# Designing a minibinder against a DUF5615 family PIN-like protein

A lysine stood out at this site on the DUF5615 family PIN-like protein from an unclassified Telluribacter. Set in a helix beside an exposed strand, it offered both a charged tip and a long hydrocarbon stem.

Target sequence: MLLKDYPFIADENIPPLVVSFLRSIGTDVFDIKEEGMASTSDASIIELAIDKARVILTQDSDFGTLFFKKNIRPIGIIYIRPGHVRSTDLIKLLTILLEKELDVKVPFIIVAELMPDKVKVRVREM

Starting binder: QFELGQEYIFRIRGSDKAFRVKLIEHRRLPDGSEEFELEQIGYNRDFDVLFVVLRADIRELFAAQ

A model of the two together, with the target as the first chain:
Amino acid sequence: MLLKDYPFIADENIPPLVVSFLRSIGTDVFDIKEEGMASTSDASIIELAIDKARVILTQDSDFGTLFFKKNIRPIGIIYIRPGHVRSTDLIKLLTILLEKELDVKVPFIIVAELMPDKVKVRVREM
Amino acid sequence: QFELGQEYIFRIRGSDKAFRVKLIEHRRLPDGSEEFELEQIGYNRDFDVLFVVLRADIRELFAAQ
């Protein structure tokens, strides 16, 4: 399925402006912050993502660790680094990533690293 | 077989989408797997794109004409 067509779950550290942007281009986003769930553990967010069949959008490295450390979970993760990228740069990065029309199957992880003038995109499909 | 600085047509496993890329790095990891760094060419946005993939995640990597 194309990455751009997946519904997302945004962890608490994804800025509201980024969530609004994604929705403006037609992406279905479940925002943890809007549901009063900002204190939800990473493990609980993973279970929620499985239950809702959503791709986790996060800036938290712990999700990458959990994806690889245990038995492969039936989840997709977009992990963006570093963990404090400005909203405007996140929007540019996500626009570029979603335009690639990557066709991926759960389980997968995409690590998008923002560097000066470059996005390093690591794709691992399990 | 793969040469640094050469251009290839690249597809990720499971995808029909093709990218024109230049091979920037090809390395063997400690576990014996192979990793490729592939710079997308002919693409002009706010950021250049560098794909980093394992050989096992490559569907196609063929020399561009």
């Amino acid at each position: 399925m194309l990455l751009k067509d997946y519904p997302f779950i945004a962890d608490e550290n994804i800025p509201p402006l980024v969530v609004s942007f994604l929705r403006s281009i037609g992406t279905d986003v479940f925002d943890i912050k809007e549901e009063g769930m900002a204190s939800t553990s990473d493990a609980s967010i993973i279970e929620l993502a499985i239950d809702k069949a959503r791709v986790i959008l996060t800036q938290d490295s712990d999700f990458g660790t959990l994806f690889f450390k245990k038995n492969i979970r039936p989840i997709g993760i977009i992990y963006i680094r570093p963990g404090h990228v400005r909203s405007t740069d996140l929007i540019k990065l996500l626009t570029i990533l979603l335009e690639k029309e990557l066709d991926v199957k759960v389980p997968f992880i995409i690590v998008a690293e923002l560097m000066p003038d470059k996005v390093k995109v690591r794709v691992r499909e399990m | 077989q793969f040469e640094l600085g050469q251009e290839y047509i690249f597809r990720i496993r499971g995808s029909d989408k093709a990218f024109r890329v230049k091979l920037i790095e090809h390395r063997r990891l400690p576990d014996g797997s192979e990793e490729f760094e592939l710079e997308q060419i002919g693409y002009n946005r706010d950021f250049d794109v560098l794909f980093v993939v394992l050989r096992a995640d490559i569907r196609e990597l063929f020399a561009a004409q």

That lysine was target K100. In the neighbouring target strand, basic K118, K120, R122 and R124 alternated with V119, V121 and V123, and the binder's fourth strand paired with it through backbone hydrogen bonds. Below, residues numbered up to 65 belong to the binder and higher numbers to the target.

All structures and binding outcomes were computed by a predictive model, not measured. Each mutant was made from, and compared with, the template, meaning the best design up to that point.

## Q40E/D48N

Q40E/D48N was more likely to bind, by the model, and became the template. In the third strand, Q40's hydrogen bond to target K100 became a salt bridge from E40. Loop residue 48 kept its backbone bond to V119 but lost that to D117. Charge pairing plausibly helped, although neither swap was tested alone.

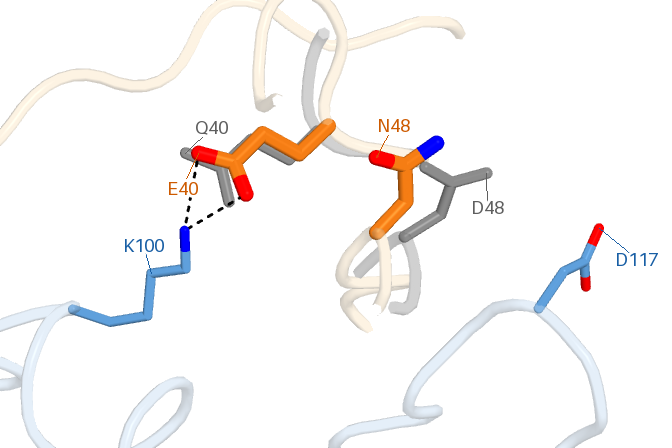
Q40E and D48N with target K100 and D117, showing old side chains in gray, new ones in orange and target residues in blue. Here and below, any dashes link polar atoms that lie close in one sampled model; the description keeps to bonds found in a majority of the models.

## N48R/L50R

N48R/L50R left the predicted chance of binding about the same, so the template stayed. R48 formed a salt bridge with target D117. R50 preserved leucine's strand pairing and packing but brought positive charge near K118, so attraction and repulsion may have cancelled.

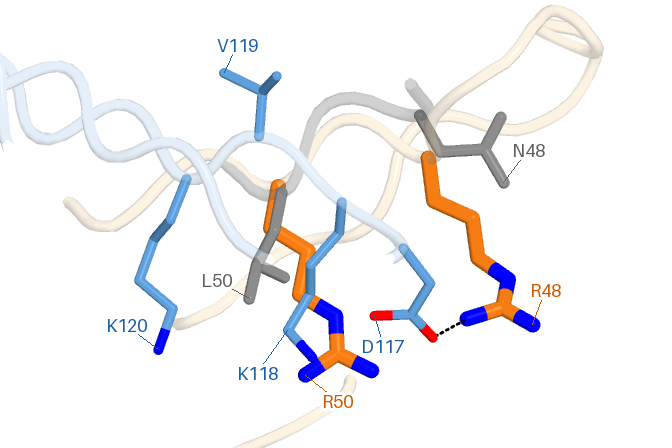
N48R and L50R beside target D117, K118, V119 and K120.

## E39D/F47D

The model rated E39D/F47D more likely to bind, and both swaps were carried forward. The shorter acid at 39 kept the salt bridge to target K118. Loop residue 47 gave up broad packing, including against I96 and L114, for a backbone hydrogen bond to K100, while V52 gained backbone pairing with V123. The strand may have settled better, though the contacts did not show which swap mattered.

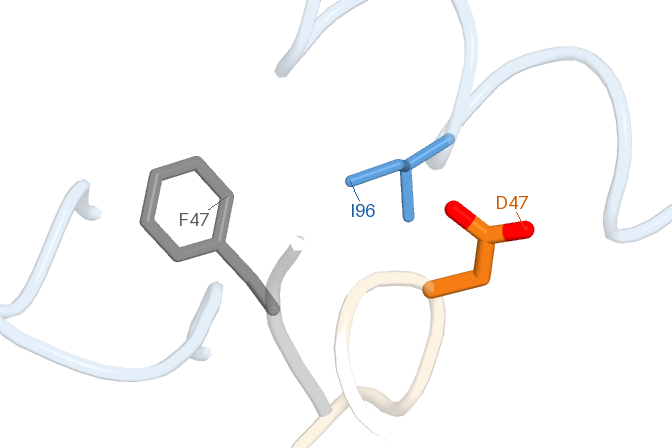
F47D near target I96, with the old binder laid onto the new pose.

## L50F/F51L

With L50F/F51L, predicted binding became far less likely. In the fourth strand, F50 kept its backbone bonds but leaned on target K118 instead of K120. L51 packed against K100 and V121, where F51 had only grazed L102 and V121. The D39 salt bridge and D47's bond to K100 disappeared, suggesting that the new packing disturbed its surroundings.

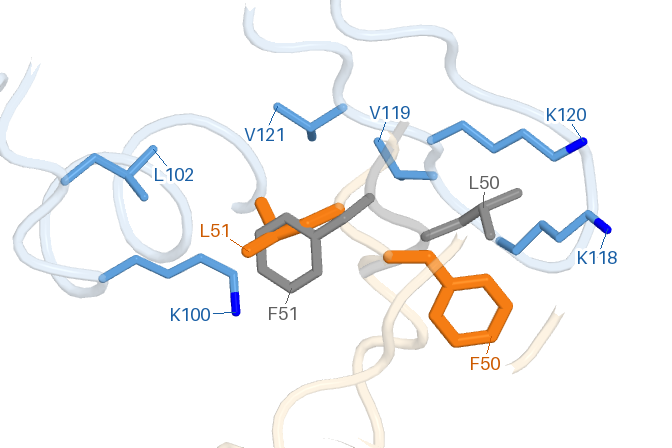
L50F and F51L among target K100, L102 and K118 through V121.

## K17P/F51Y

K17P/F51Y was far less likely to bind, by the model, which could not place it reliably. Both original residues had made only faint contact with the target. Proline restricts a loop's backbone and tyrosine adds a hydroxyl that needs a partner, but either explanation remained a guess.

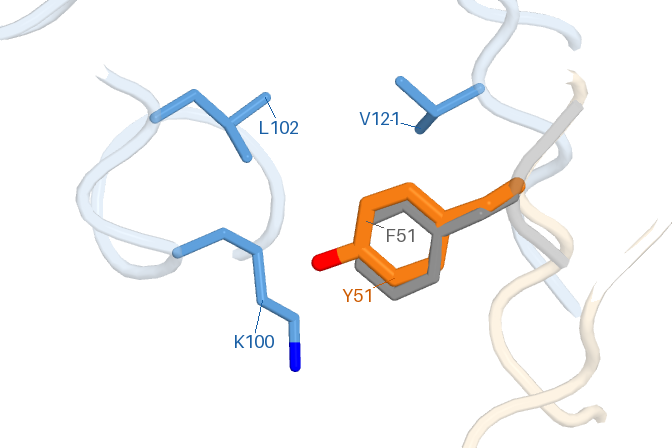
F51Y laid onto the template's pose, near target K100, L102 and V121.

## L50M/L54I

L50M/L54I made binding much less likely in the model and yielded no dependable complex. The original fourth-strand leucines had rested against target K120 and R124. Both swaps conserved hydrophobicity, so side-chain shape may have mattered.

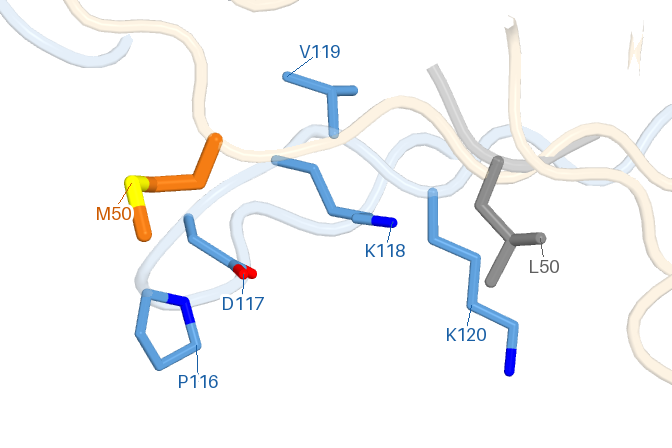
L50M superimposed on the template's pose, beside target P116 through K120.

## K17R/V49I

K17R/V49I came out more likely to bind, by the model, and took over as template. R17, like the lysine, only brushed the target. I49 kept valine's packing against target K100 and V121, though not V119, and binder residues 12 to 14 made new contacts with E125 as R13 lost its salt bridge there. Isoleucine's extra carbon may have improved the fit, but its effect was not isolated.

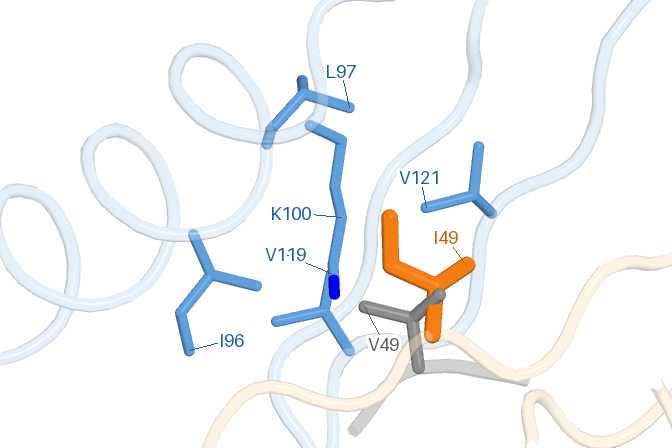
V49I among target I96, L97, K100, V119 and V121.

## D47P/V52I

The model judged D47P/V52I far less likely to bind. P47 lost the backbone bond to target K100, while I52 reproduced valine's strand contacts. Farther away, G14 and S15 lost their hydrogen bonds to E125 and D103. A stiffer loop or a bulkier strand residue may have shifted the binder.

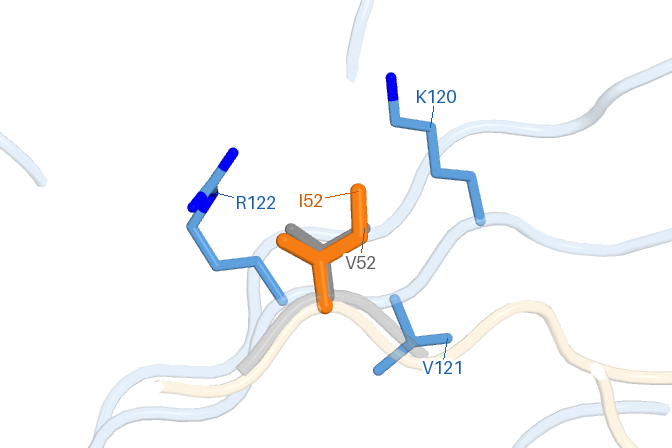
V52I against target K120, V121 and R122.

## D47A/N48D

D47A/N48D was about as likely to bind as the template, by the model, and was not kept. The backbone bond from 47 moved from target K100 to K118. D48 still paired with V119 and added a salt bridge to K100 and packing on I96. The loop apparently had more than one comparable arrangement.

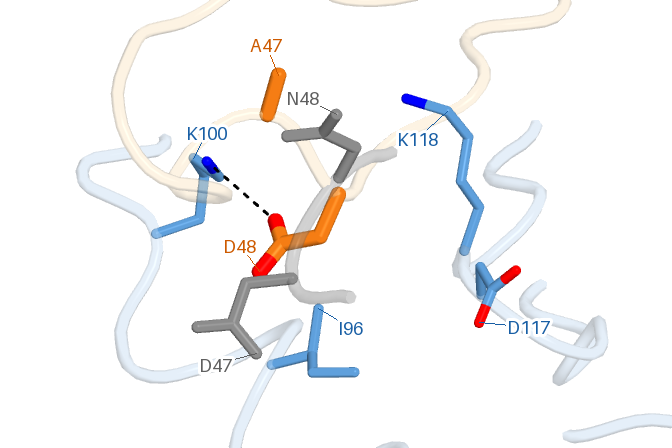
D47A and N48D with target I96, K100, D117 and K118.

## N48W/L50H

Binding was predicted to be less likely for N48W/L50H. Both residues retained their strand pairing and added packing against target K118, and W48 also bonded to the backbone of D117. These added contacts did not explain the decline.

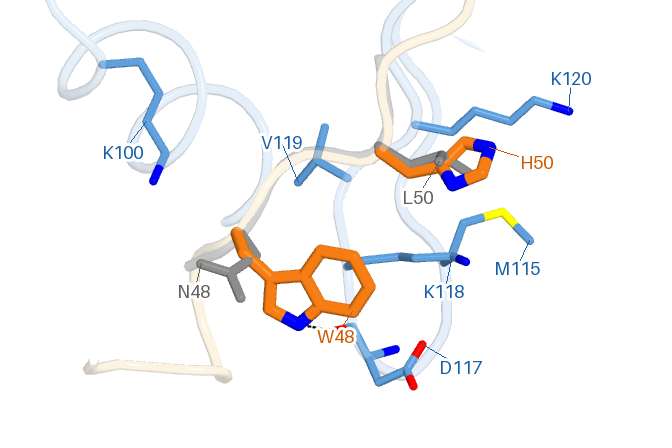
N48W and L50H near target K100, M115 and D117 through K120.

## R17E/E35M

R17E/E35M was much less likely to bind, according to the model, and its placement was uncertain. In the third strand, E35 had formed salt bridges with target R122 and R124, which methionine cannot make. E17 put an acid where arginine had been near E101 and D103. Either charge change could have been costly.

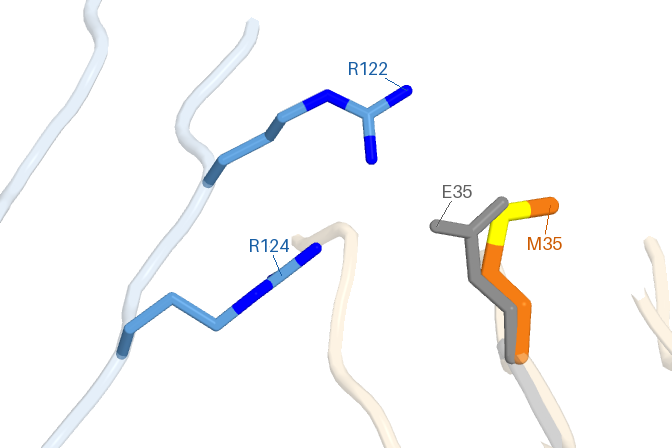
E35M laid onto the template's pose, facing target R122 and R124.

## D16R/F19D

For D16R/F19D, the model found binding far less likely. R16 turned a like-charge encounter with target D103 into a salt bridge. In the second strand, however, D19 lost phenylalanine's packing on L102, and residues 12 to 14 lost contacts with E125. These losses probably outweighed the new charge pair.

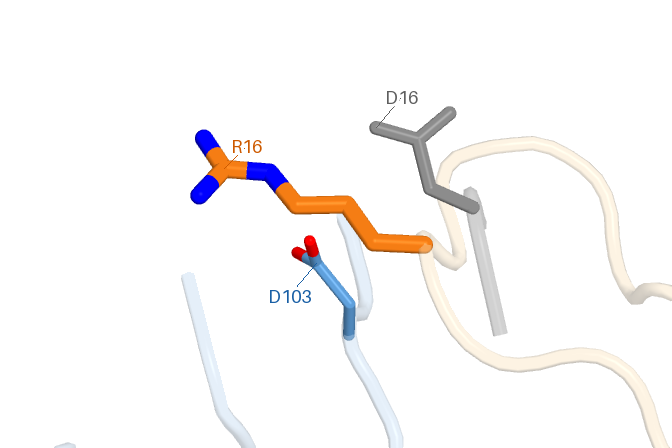
D16R beside target D103.

## D46Y/L50V

D46Y/L50V left the design far less likely to bind in the model. Loop residue 46 stayed at the fringe of the interface, and V50 kept leucine's contacts while adding target K118. The damage may have been indirect, since D39 lost its salt bridge to K118 and S15 its hydrogen bond to D103.

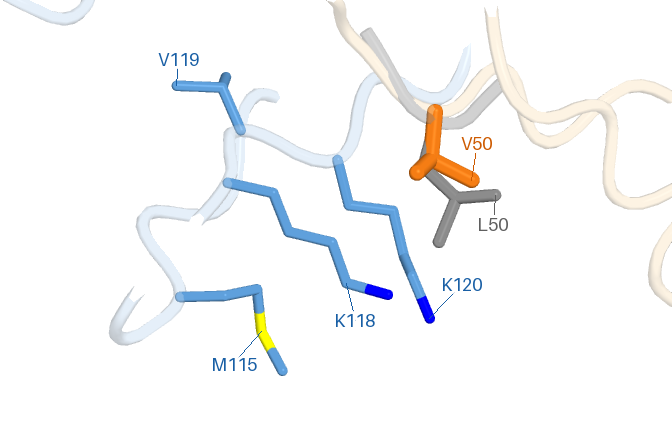
L50V with target M115, K118, V119 and K120.

## I12V/S15F

By the model, I12V/S15F was far less likely to bind. Shortening residue 12 in the first strand removed its packing against target L102, V123 and E125. F15 traded serine's hydrogen bond to D103 for hydrophobic contact with L102, V104, I110 and V123. The loop also lost its hydrogen bonds to E125, suggesting an unfavorable rearrangement.

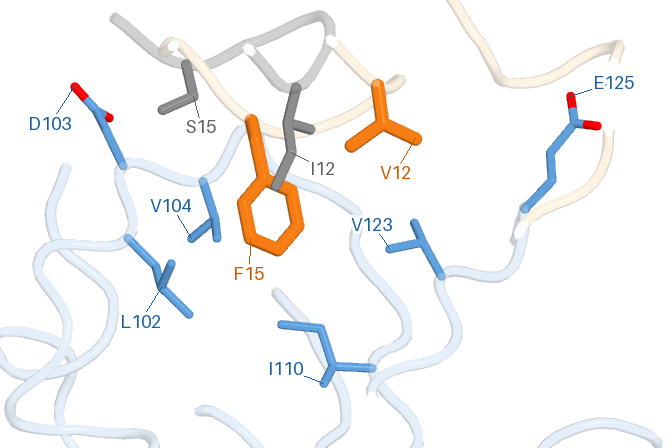
I12V and S15F among target L102, D103, V104, I110, V123 and E125.

## L50I/F51W

L50I/F51W was computed to be less likely to bind. I50 kept leucine's contacts and added target K118, while W51 reached K100, L102 and V123, engaging the target more than phenylalanine had. Residues 12 to 14 lost contacts with E125, perhaps the price of accommodating the altered strand.

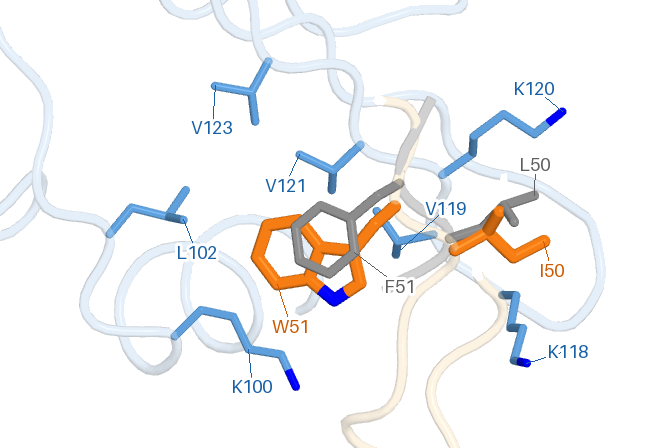
L50I and F51W with target K100, L102, K118 through V121, and V123.

## R13Y/D39W

The R13Y/D39W mutant was far less likely to bind, by the model. Y13 still lay against target E125 but lacked arginine's hydrogen bond to its backbone. W39 merely packed against K118, where aspartate had formed a salt bridge. Aromatic bulk seemed a poor substitute for polar pairing in at least one place.

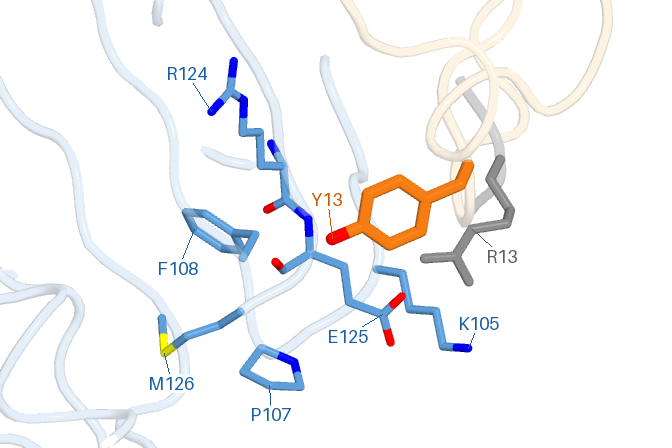
R13Y near target K105, P107, F108 and R124 through M126.

## R17K/E40Q

R17K/E40Q restored two starting residues and made predicted binding much less likely. Residue 17 remained peripheral, while the salt bridge from 40 to target K100 reverted to a hydrogen bond. This was consistent with a benefit from an acid at 40, although the swaps were not separated and S15 also lost its bond to D103.

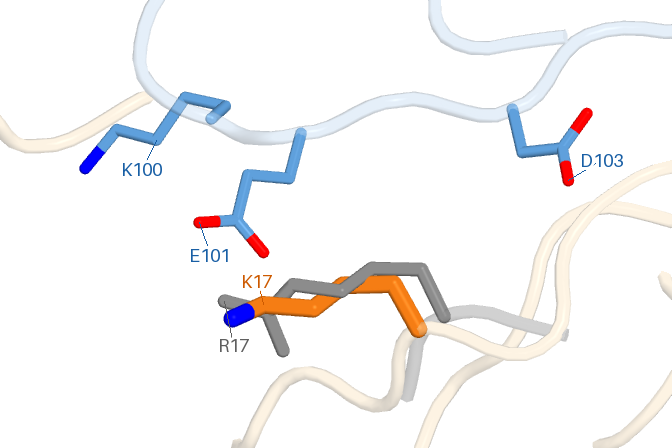
R17K near target K100, E101 and D103.

## L50D/V52D

The model scored L50D/V52D as far less likely to bind and found no convincing pose. L50 and V52 had paired with the target strand and packed along K120 and R122. Aspartate complements those charges, but it is short and a poor strand former, which may have undermined the pairing.

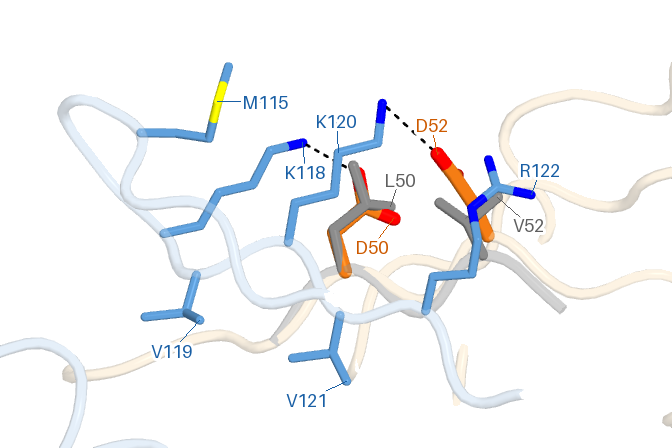
L50D and V52D with target M115 and K118 through R122.

## R13K/L50K

R13K/L50K was far less likely to bind in the model, with no trustworthy complex to inspect. Lysine may have failed to reproduce R13's bond to target E125, or been repelled at 50 by K118 and K120. Charge at 50 alone was a doubtful explanation, since arginine had been tolerated there alongside N48R.

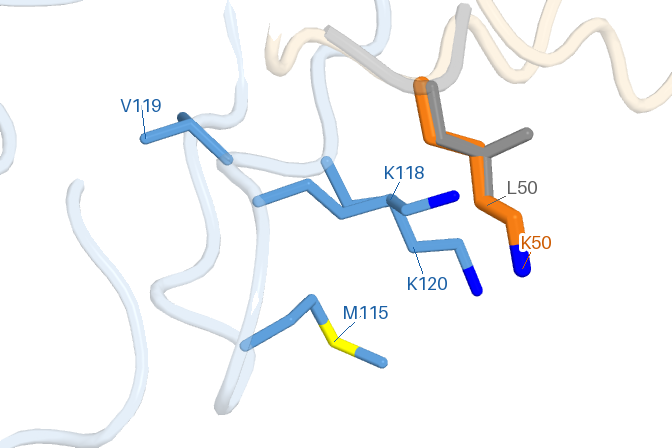
L50K laid onto the template's pose, beside target M115, K118, V119 and K120.

## The resulting design

The best design was the template produced by K17R/V49I. It carried K17R/E39D/Q40E/F47D/D48N/V49I, had a confidently predicted interface, and was far more likely to bind than the start, by the model.

Final binder: QFELGQEYIFRIRGSDRAFRVKLIEHRRLPDGSEEFELDEIGYNRDDNILFVVLRADIRELFAAQ

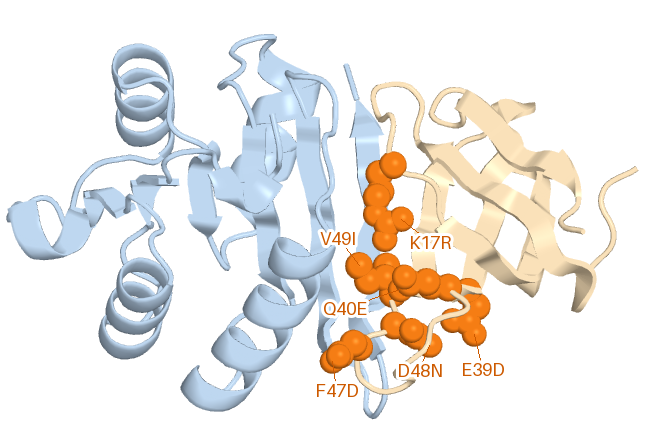
The final complex, with the target pale blue, the binder pale orange and side chains that differ from the start as orange spheres.

## What this target wanted

The predictions favored a binder that extended the target's sheet, pairing the backbone of residues 48, 50 and 52 with target V119 and V121. Aliphatic side chains suited this stretch: I49 against K100 and V121, and L50, V52 and L54 along K120, R122 and R124. Hydrophobic I12 and F19 covered target L102.

Around that core, the model favored acids in the third strand, with E35 facing R122 and R124, D39 facing K118 and E40 facing K100. Polar loops completed the interface, R13 and G14 bonding to E125 and S15 to D103. Small side chains sufficed at 47.

The predictions argued against neutralizing those acids, moving acids into the pairing strand, or adding prolines or bulky aromatics to the contacting loops. No mutant that replaced L50 or F51 improved on its template, even with conservative swaps. Because swaps always came in pairs, these preferences for individual positions remained inferences.